Reading the interface between a nanobody and ZapA

A phenylalanine stands near the start of a helix in our target, the cell division protein ZapA from Cyclobacteriaceae. It belongs to a hydrophobic patch, followed along the helix by a glutamate-rich stretch, while a second helical segment adds lysines, a tyrosine and a glutamine to the site.

The target sequence: MDVFEILAELERREEQIEIKLKKILEANLNPFPGERIQKAKLLLKLIYEFKKHIQADEFIQAGMKLRDLEIEGLMILVEKSPSLK

The starting binder, a nanobody: EVQLVESGGGLVQPGGSLRLSCAASGFTFKYNAMSWVRQAPGKGLEWIGRIYVDGRTFYNPSLKSLVTISRDNSKNTLYLQMNSLRAEDTATYYCARVVYASGGNSLDGIDYWGQGTTVTVSS

Structure prediction before any mutation:
Amino acid sequence: MDVFEILAELERREEQIEIKLKKILEANLNPFPGERIQKAKLLLKLIYEFKKHIQADEFIQAGMKLRDLEIEGLMILVEKSPSLK
Amino acid sequence: EVQLVESGGGLVQPGGSLRLSCAASGFTFKYNAMSWVRQAPGKGLEWIGRIYVDGRTFYNPSLKSLVTISRDNSKNTLYLQMNSLRAEDTATYYCARVVYASGGNSLDGIDYWGQGTTVTVSS
Repeated sequence: MDVFEILAELERREEQIEIKLKKILEANLNPFPGERIQKAKLLLKLIYEFKKHIQADEFIQAGMKLRDLEIEGLMILVEKSPSLK
Repeated sequence: EVQLVESGGGLVQPGGSLRLSCAASGFTFKYNAMSWVRQAPGKGLEWIGRIYVDGRTFYNPSLKSLVTISRDNSKNTLYLQMNSLRAEDTATYYCARVVYASGGNSLDGIDYWGQGTTVTVSS
């Protein structure tokens, strides 16, 4: 996937995570799902940092954030290696 | 030096249509989600909608039937089409760059704003 395709997929995942996070918070679950909430916030933070690095033309650092996302369980189309500049 | 320059505002009669443009420069336009926001005189900011890098759109539900957001990545230009305009649509309309997307009617994630273009809907 190229940078454009990675960004488009991350935008979709970001939206999905935000919607799930809002639903979890509104549900008043018992026990309180703190670990799920913190994981969702971590994923959103990593996506944000990826986008910031792309905006600054820091493609090595962006690639590191993409790896961090994979470590945390967010995988983006595994059949292609993105070309990051 | 990020620049967002809105244009196409002006006076339009009720029931009319108008297309606003936003010329973007100083950043890689195709890598950024974009948003339109408006502010009626004496009122707060009202989010209109967002367009993602791939062209998917997400609108403020109260405005969804009145507006269409589009983009032309080859021209670094964002558009807002407005139809069936009413006096209450009189506002300054801002183009905005989005750094992250929210799933709601949120101004969160906007890191750069244009100076705005004024639309006046009046008989």

Every structure and change in binding here is predicted; none is measured. Numbering runs sequentially along each chain, not by an antibody scheme. ZapA residues are marked "target", and all others are the binder's. Each variant is made from the current lead, initially the starting binder, and compared with it.

1. Up, down or flat: how does A101G, in CDR3, affect predicted binding? Result: Flat, and the lead is unchanged. Alanine hydrogen-bonds to target E14 through its backbone, which glycine does too, so the methyl group seems dispensable. Neighbouring S102 gains contact with target E15 and a backbone hydrogen bond to target E18, without evident benefit.

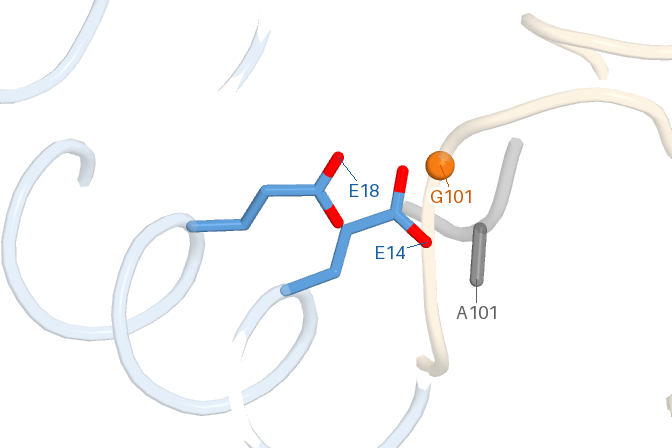
A101G with target E14 and E18, showing the old side chain in gray, the new residue in orange and the target residues in blue. Throughout, dashed lines are the polar contacts of just the one model drawn; only those that persist from model to model count as bonds in the text.

2. Is the CDR1 variant Y31F predicted to be a stronger binder? Result: No, it binds about as well in the model, and tyrosine stays. Either ring rests against the hydrophobic patch of target V3, F4, L7 and I54. The hydroxyl, their only difference, appears to contribute little.

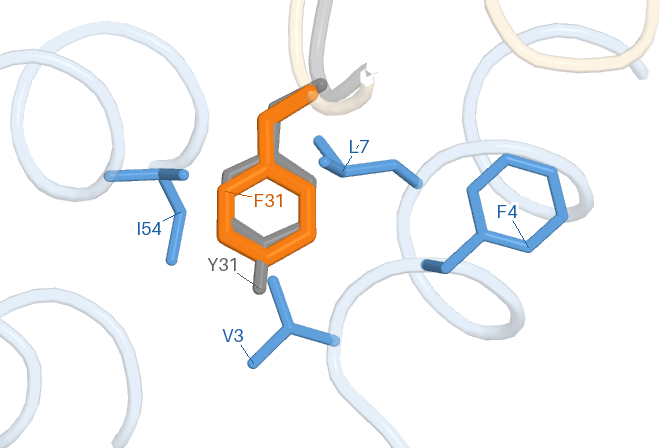
Y31F with target V3, F4, L7 and I54.

3. Can you tell me whether Y100M, in CDR3, improves the computed affinity? Result: Yes, it improves, and this variant becomes the current lead. Tyrosine lies against target Y48, whereas methionine meets target E14. Elsewhere, S102 gains a backbone hydrogen bond to target E18, and D111 a salt bridge to target K52. Trading a rigid ring for a flexible chain may let the loop settle better.

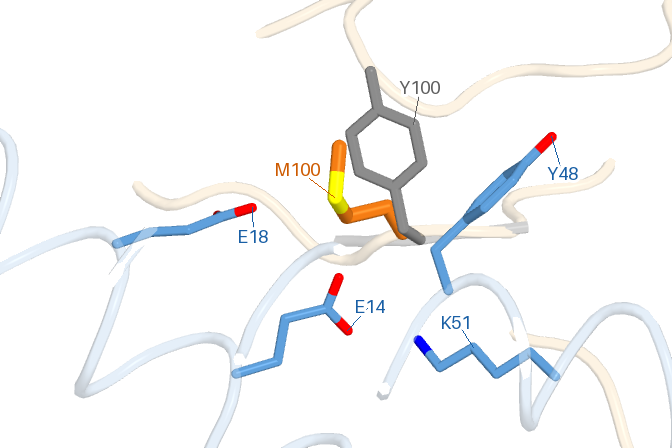
Y100M with target E14, E18, Y48 and K51.

4. How should R97Q, at the base of CDR3, rank against the current lead in predicted binding? Result: Far below it, so arginine stays. R97 sits near the similarly charged target K52, so a neutral residue might look like a relief. Yet the glutamine variant cannot be placed reliably on the target, leaving no new contacts to interpret. Arginine may support the loop in a way that outweighs the repulsion.

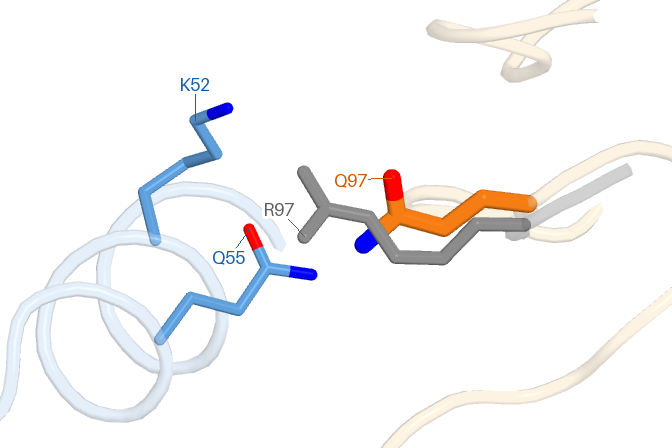
R97Q with target K52 and Q55.

5. Does Y52T, in CDR2, raise predicted binding? Result: It does, greatly, and it joins Y100M in the current lead. Threonine keeps tyrosine's contact with target E11 but gives up its hydrogen bond to target E15, which now forms a salt bridge with R50. M100 also reaches target L44, and D111 hydrogen-bonds to target Q55. The smaller side chain plausibly makes room for a closer fit against the acidic helix.

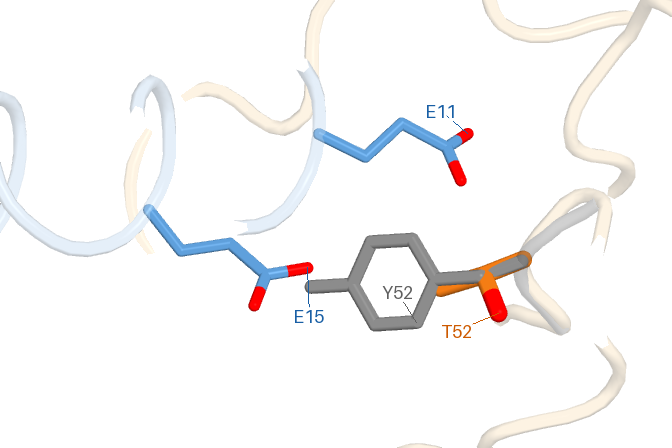
Y52T with target E11 and E15.

6. Does D111E, in CDR3, favour or disfavour binding in the model? Result: It strongly disfavours it, and aspartate stays. The salt bridge to target K52 survives, but the hydrogen bond to target Q55 goes. M100 leaves target E14 and L44, and R97 is no longer near target K52. A new backbone hydrogen bond from G103 to target E18 does not compensate. With charge unchanged, the extra methylene probably upsets the loop's geometry.

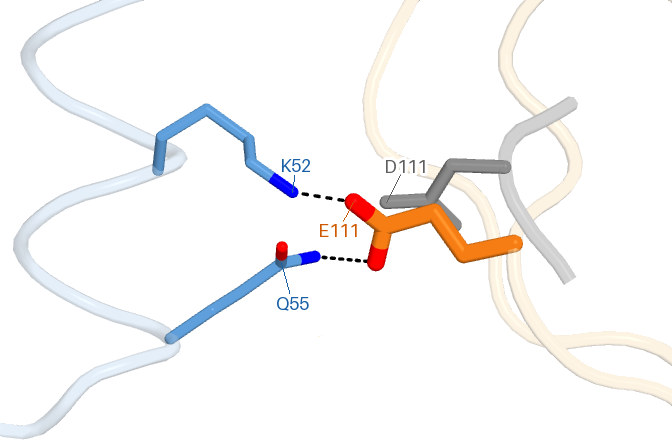
D111E with target K52 and Q55.

7. Does predicted binding go up, go down or stay flat with G103R, in CDR3? Result: Flat, so the mutation is not kept. Glycine has no persistent contact here, and arginine only grazes target E18. An opposite charge nearby seems to offer little unless it forms a settled pair.

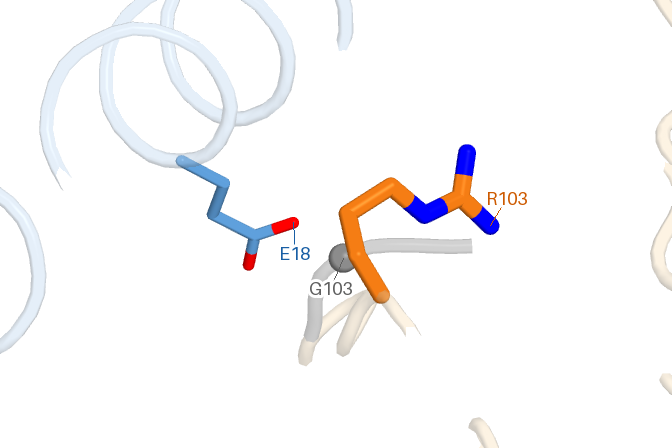
G103R with target E18.

8. Should we expect the CDR2 variant V53I to be a stronger binder? Result: No, it is predicted to be weaker, and valine stays. Both residues nestle against target F4, L7, A8 and E11, with a backbone hydrogen bond to that glutamate. However, R50 loses its salt bridge to target E15, and D111 its hydrogen bond to target Q55. Extra bulk in a snug spot may nudge the binder out of register.

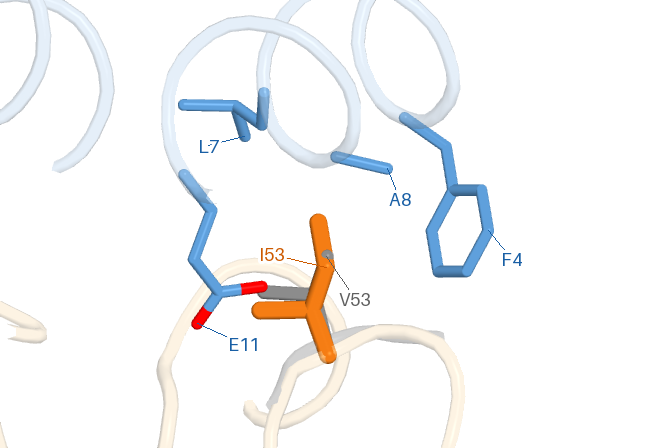
V53I with target F4, L7, A8 and E11.

9. Would you say that Y31L improves the modelled affinity? Result: No, it drops sharply, and tyrosine stays. Leucine still touches target V3, F4, L7 and I54, though M100 loses target E14 and L44. Since phenylalanine is tolerated here, this patch seems to need a broad aromatic face, beyond simple hydrophobicity.

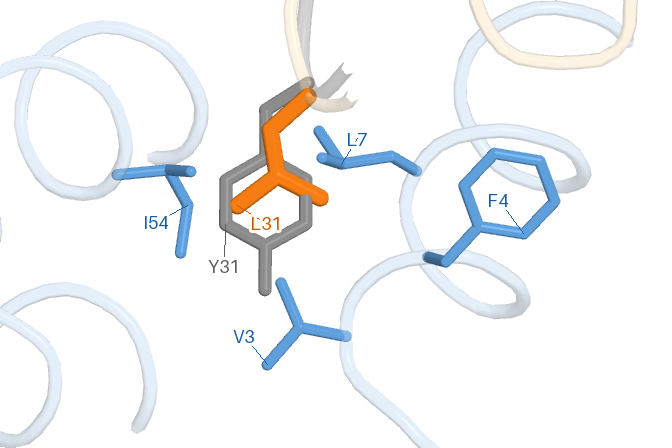
Y31L with target V3, F4, L7 and I54.

10. Where does D54Y, in CDR2, rank against the current lead in computed binding? Result: Far below it, and it is set aside. Aspartate touches target F4 and A8 and forms a salt bridge with target R12, despite the nearby negative charge of target E11. Tyrosine yields no trustworthy bound structure. The lost charge pair, the added bulk or both could be responsible.

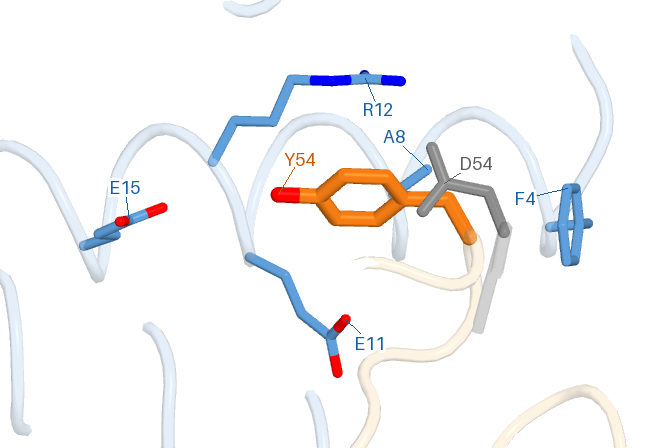
D54Y with target F4, A8, E11, R12 and E15.

11. Is R56W, also in CDR2, expected to raise binding? Result: It isn't; predicted binding falls steeply, so arginine stays. R56 lies along target R12, like charges notwithstanding, and forms a salt bridge with target E15. Tryptophan finds no lasting partner, and M100 loses target E14, L44 and Y48. A bulky neutral ring apparently cannot replace arginine's reach and charge.

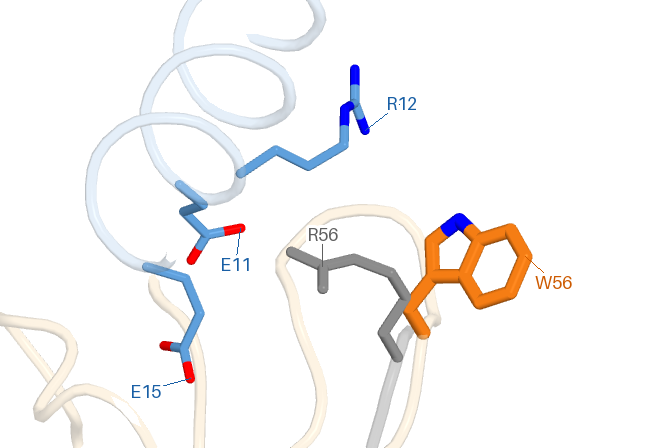
R56W with target E11, R12 and E15.

12. Does M100I favour predicted binding or disfavour it? Result: Neither, it seems, and methionine stays. In the current lead it touches target E14, L44 and Y48, while isoleucine keeps only target Y48. Either nonaromatic hydrophobic chain appears to serve, which cautions us against blaming other variants' setbacks on lost M100 contacts alone.

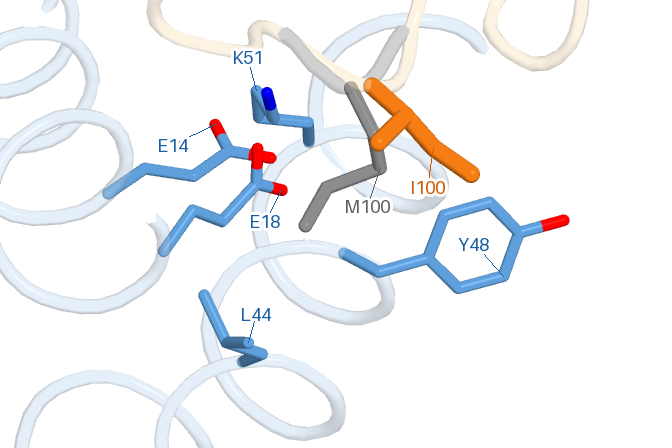
M100I with target E14, E18, L44, Y48 and K51.

13. Up, down or flat: what does R97L do to computed binding? Result: Down, a long way, and the lead is unchanged. Here arginine is near target K52 and hydrogen-bonds to target Q55, which leucine merely brushes. D111 also loses its bond to that glutamine, and M100 leaves target E14 and L44. With glutamine faring badly too, arginine's length and charge may help organise this polar corner.

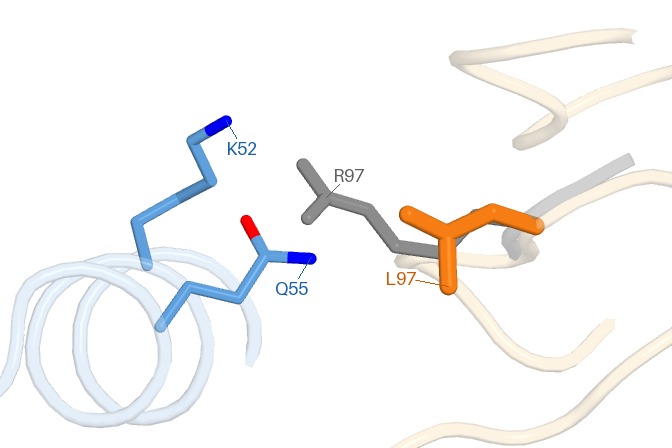
R97L with target K52 and Q55.

14. Is the T52H variant a stronger binder in the model? Result: No, it is predicted to be much weaker, and threonine stays. Histidine adds contact with target E15 to that with target E11, but R50 loses its salt bridge to target E15. V53 also parts from target L7, and D54 from target F4. As with tyrosine, a ring here seems to obstruct its neighbours.

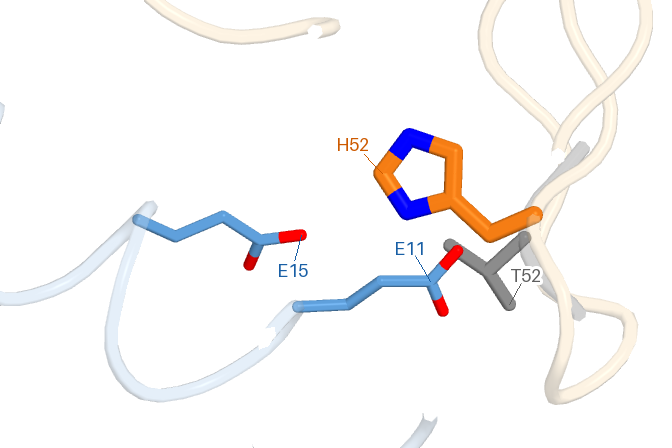
T52H with target E11 and E15.

15. Can you tell me whether N32W, in CDR1, improves predicted affinity? Result: No, it drops heavily, and asparagine stays. Its hydrogen bond to target Q55 gives way to simple packing. Y31 gains a backbone hydrogen bond to that glutamine but loses target F4, while R97 moves from target K52 and M100 from target L44. The large indole probably displaces both loops.

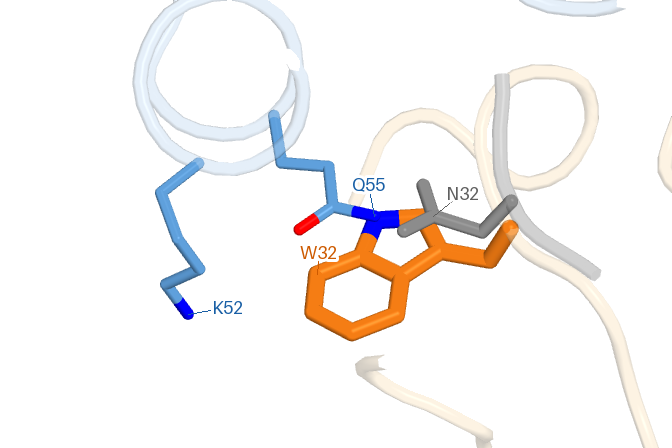
N32W with target K52 and Q55.

16. How should S106P, in CDR3, rank against the current lead in modelled binding? Result: Above it, so it is carried forward with Y52T and Y100M. Neither serine nor proline makes sustained contact with the target. However, M100 now reaches target I47, and the G103 backbone hydrogen-bonds to target E18. Proline restricts the backbone and may hold the loop in a suitable shape.

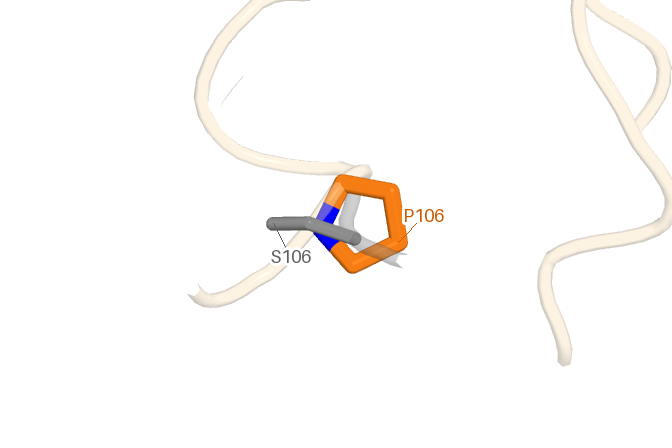
S106P, with no target residue near enough to be drawn.

17. Does K30D, in CDR1, raise computed binding? Result: It doesn't; it lowers it, and lysine stays. Both residues only skim target F4, and M100 loses target I47. The local contacts do not explain the decline, though a new negative charge may be unwelcome near an acidic helix.

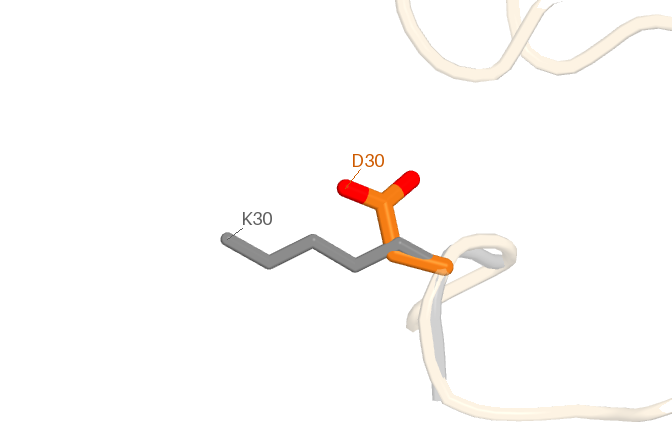
K30D, with no target residue close enough to appear.

18. Does T52R favour or disfavour predicted binding? Result: It strongly disfavours it, and threonine stays. Threonine sits against target E11, so a positive charge might look attractive, but the arginine variant has no dependable placement on the target. Taken with tyrosine and histidine, this suggests that size matters more here than complementary charge.

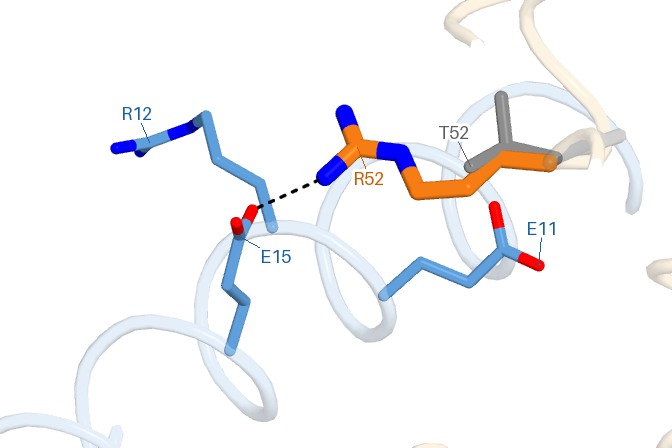
T52R with target E11, R12 and E15.

The best design overall carries Y52T, Y100M and S106P. It ranks far above the start in predicted binding, and its interface is modelled with confidence.

Its sequence: EVQLVESGGGLVQPGGSLRLSCAASGFTFKYNAMSWVRQAPGKGLEWIGRITVDGRTFYNPSLKSLVTISRDNSKNTLYLQMNSLRAEDTATYYCARVVMASGGNPLDGIDYWGQGTTVTVSS

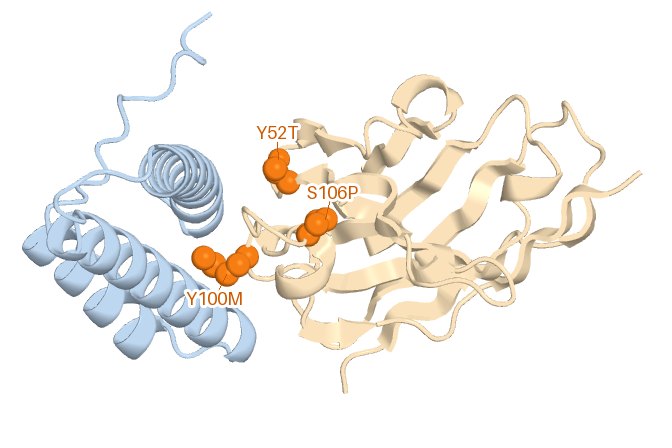
The whole final complex, with the target in pale blue, the binder in pale orange and the side chains that differ from the start as orange spheres.

So what does this target want from a binder? At the hydrophobic patch around target F4, the predictions favour an aromatic ring at binder position 31 and valine over the larger isoleucine at 53. Along the charged stretch of that helix, they favour a small residue such as threonine at 52, with D54 paired to target R12, and R50 and R56 paired to target E15.

Around target K52 and Q55, they favour a compact hydrogen-bonding residue at binder position 32, arginine at 97 and the shorter acid, aspartate, at 111. In the rest of CDR3, methionine or isoleucine suits position 100, beside target Y48, and proline suits 106, while positions 99, 101 and 103 hydrogen-bond through their backbones.

The predictions argue against large side chains at 32 and 52, aromatic replacements for the charges at 54 and 56, leucine at 31, a neutral residue at 97 and an acid at 30. They also suggest judging each mutation by its effect on its neighbours, since a side chain can keep all its own contacts while the interface around it suffers.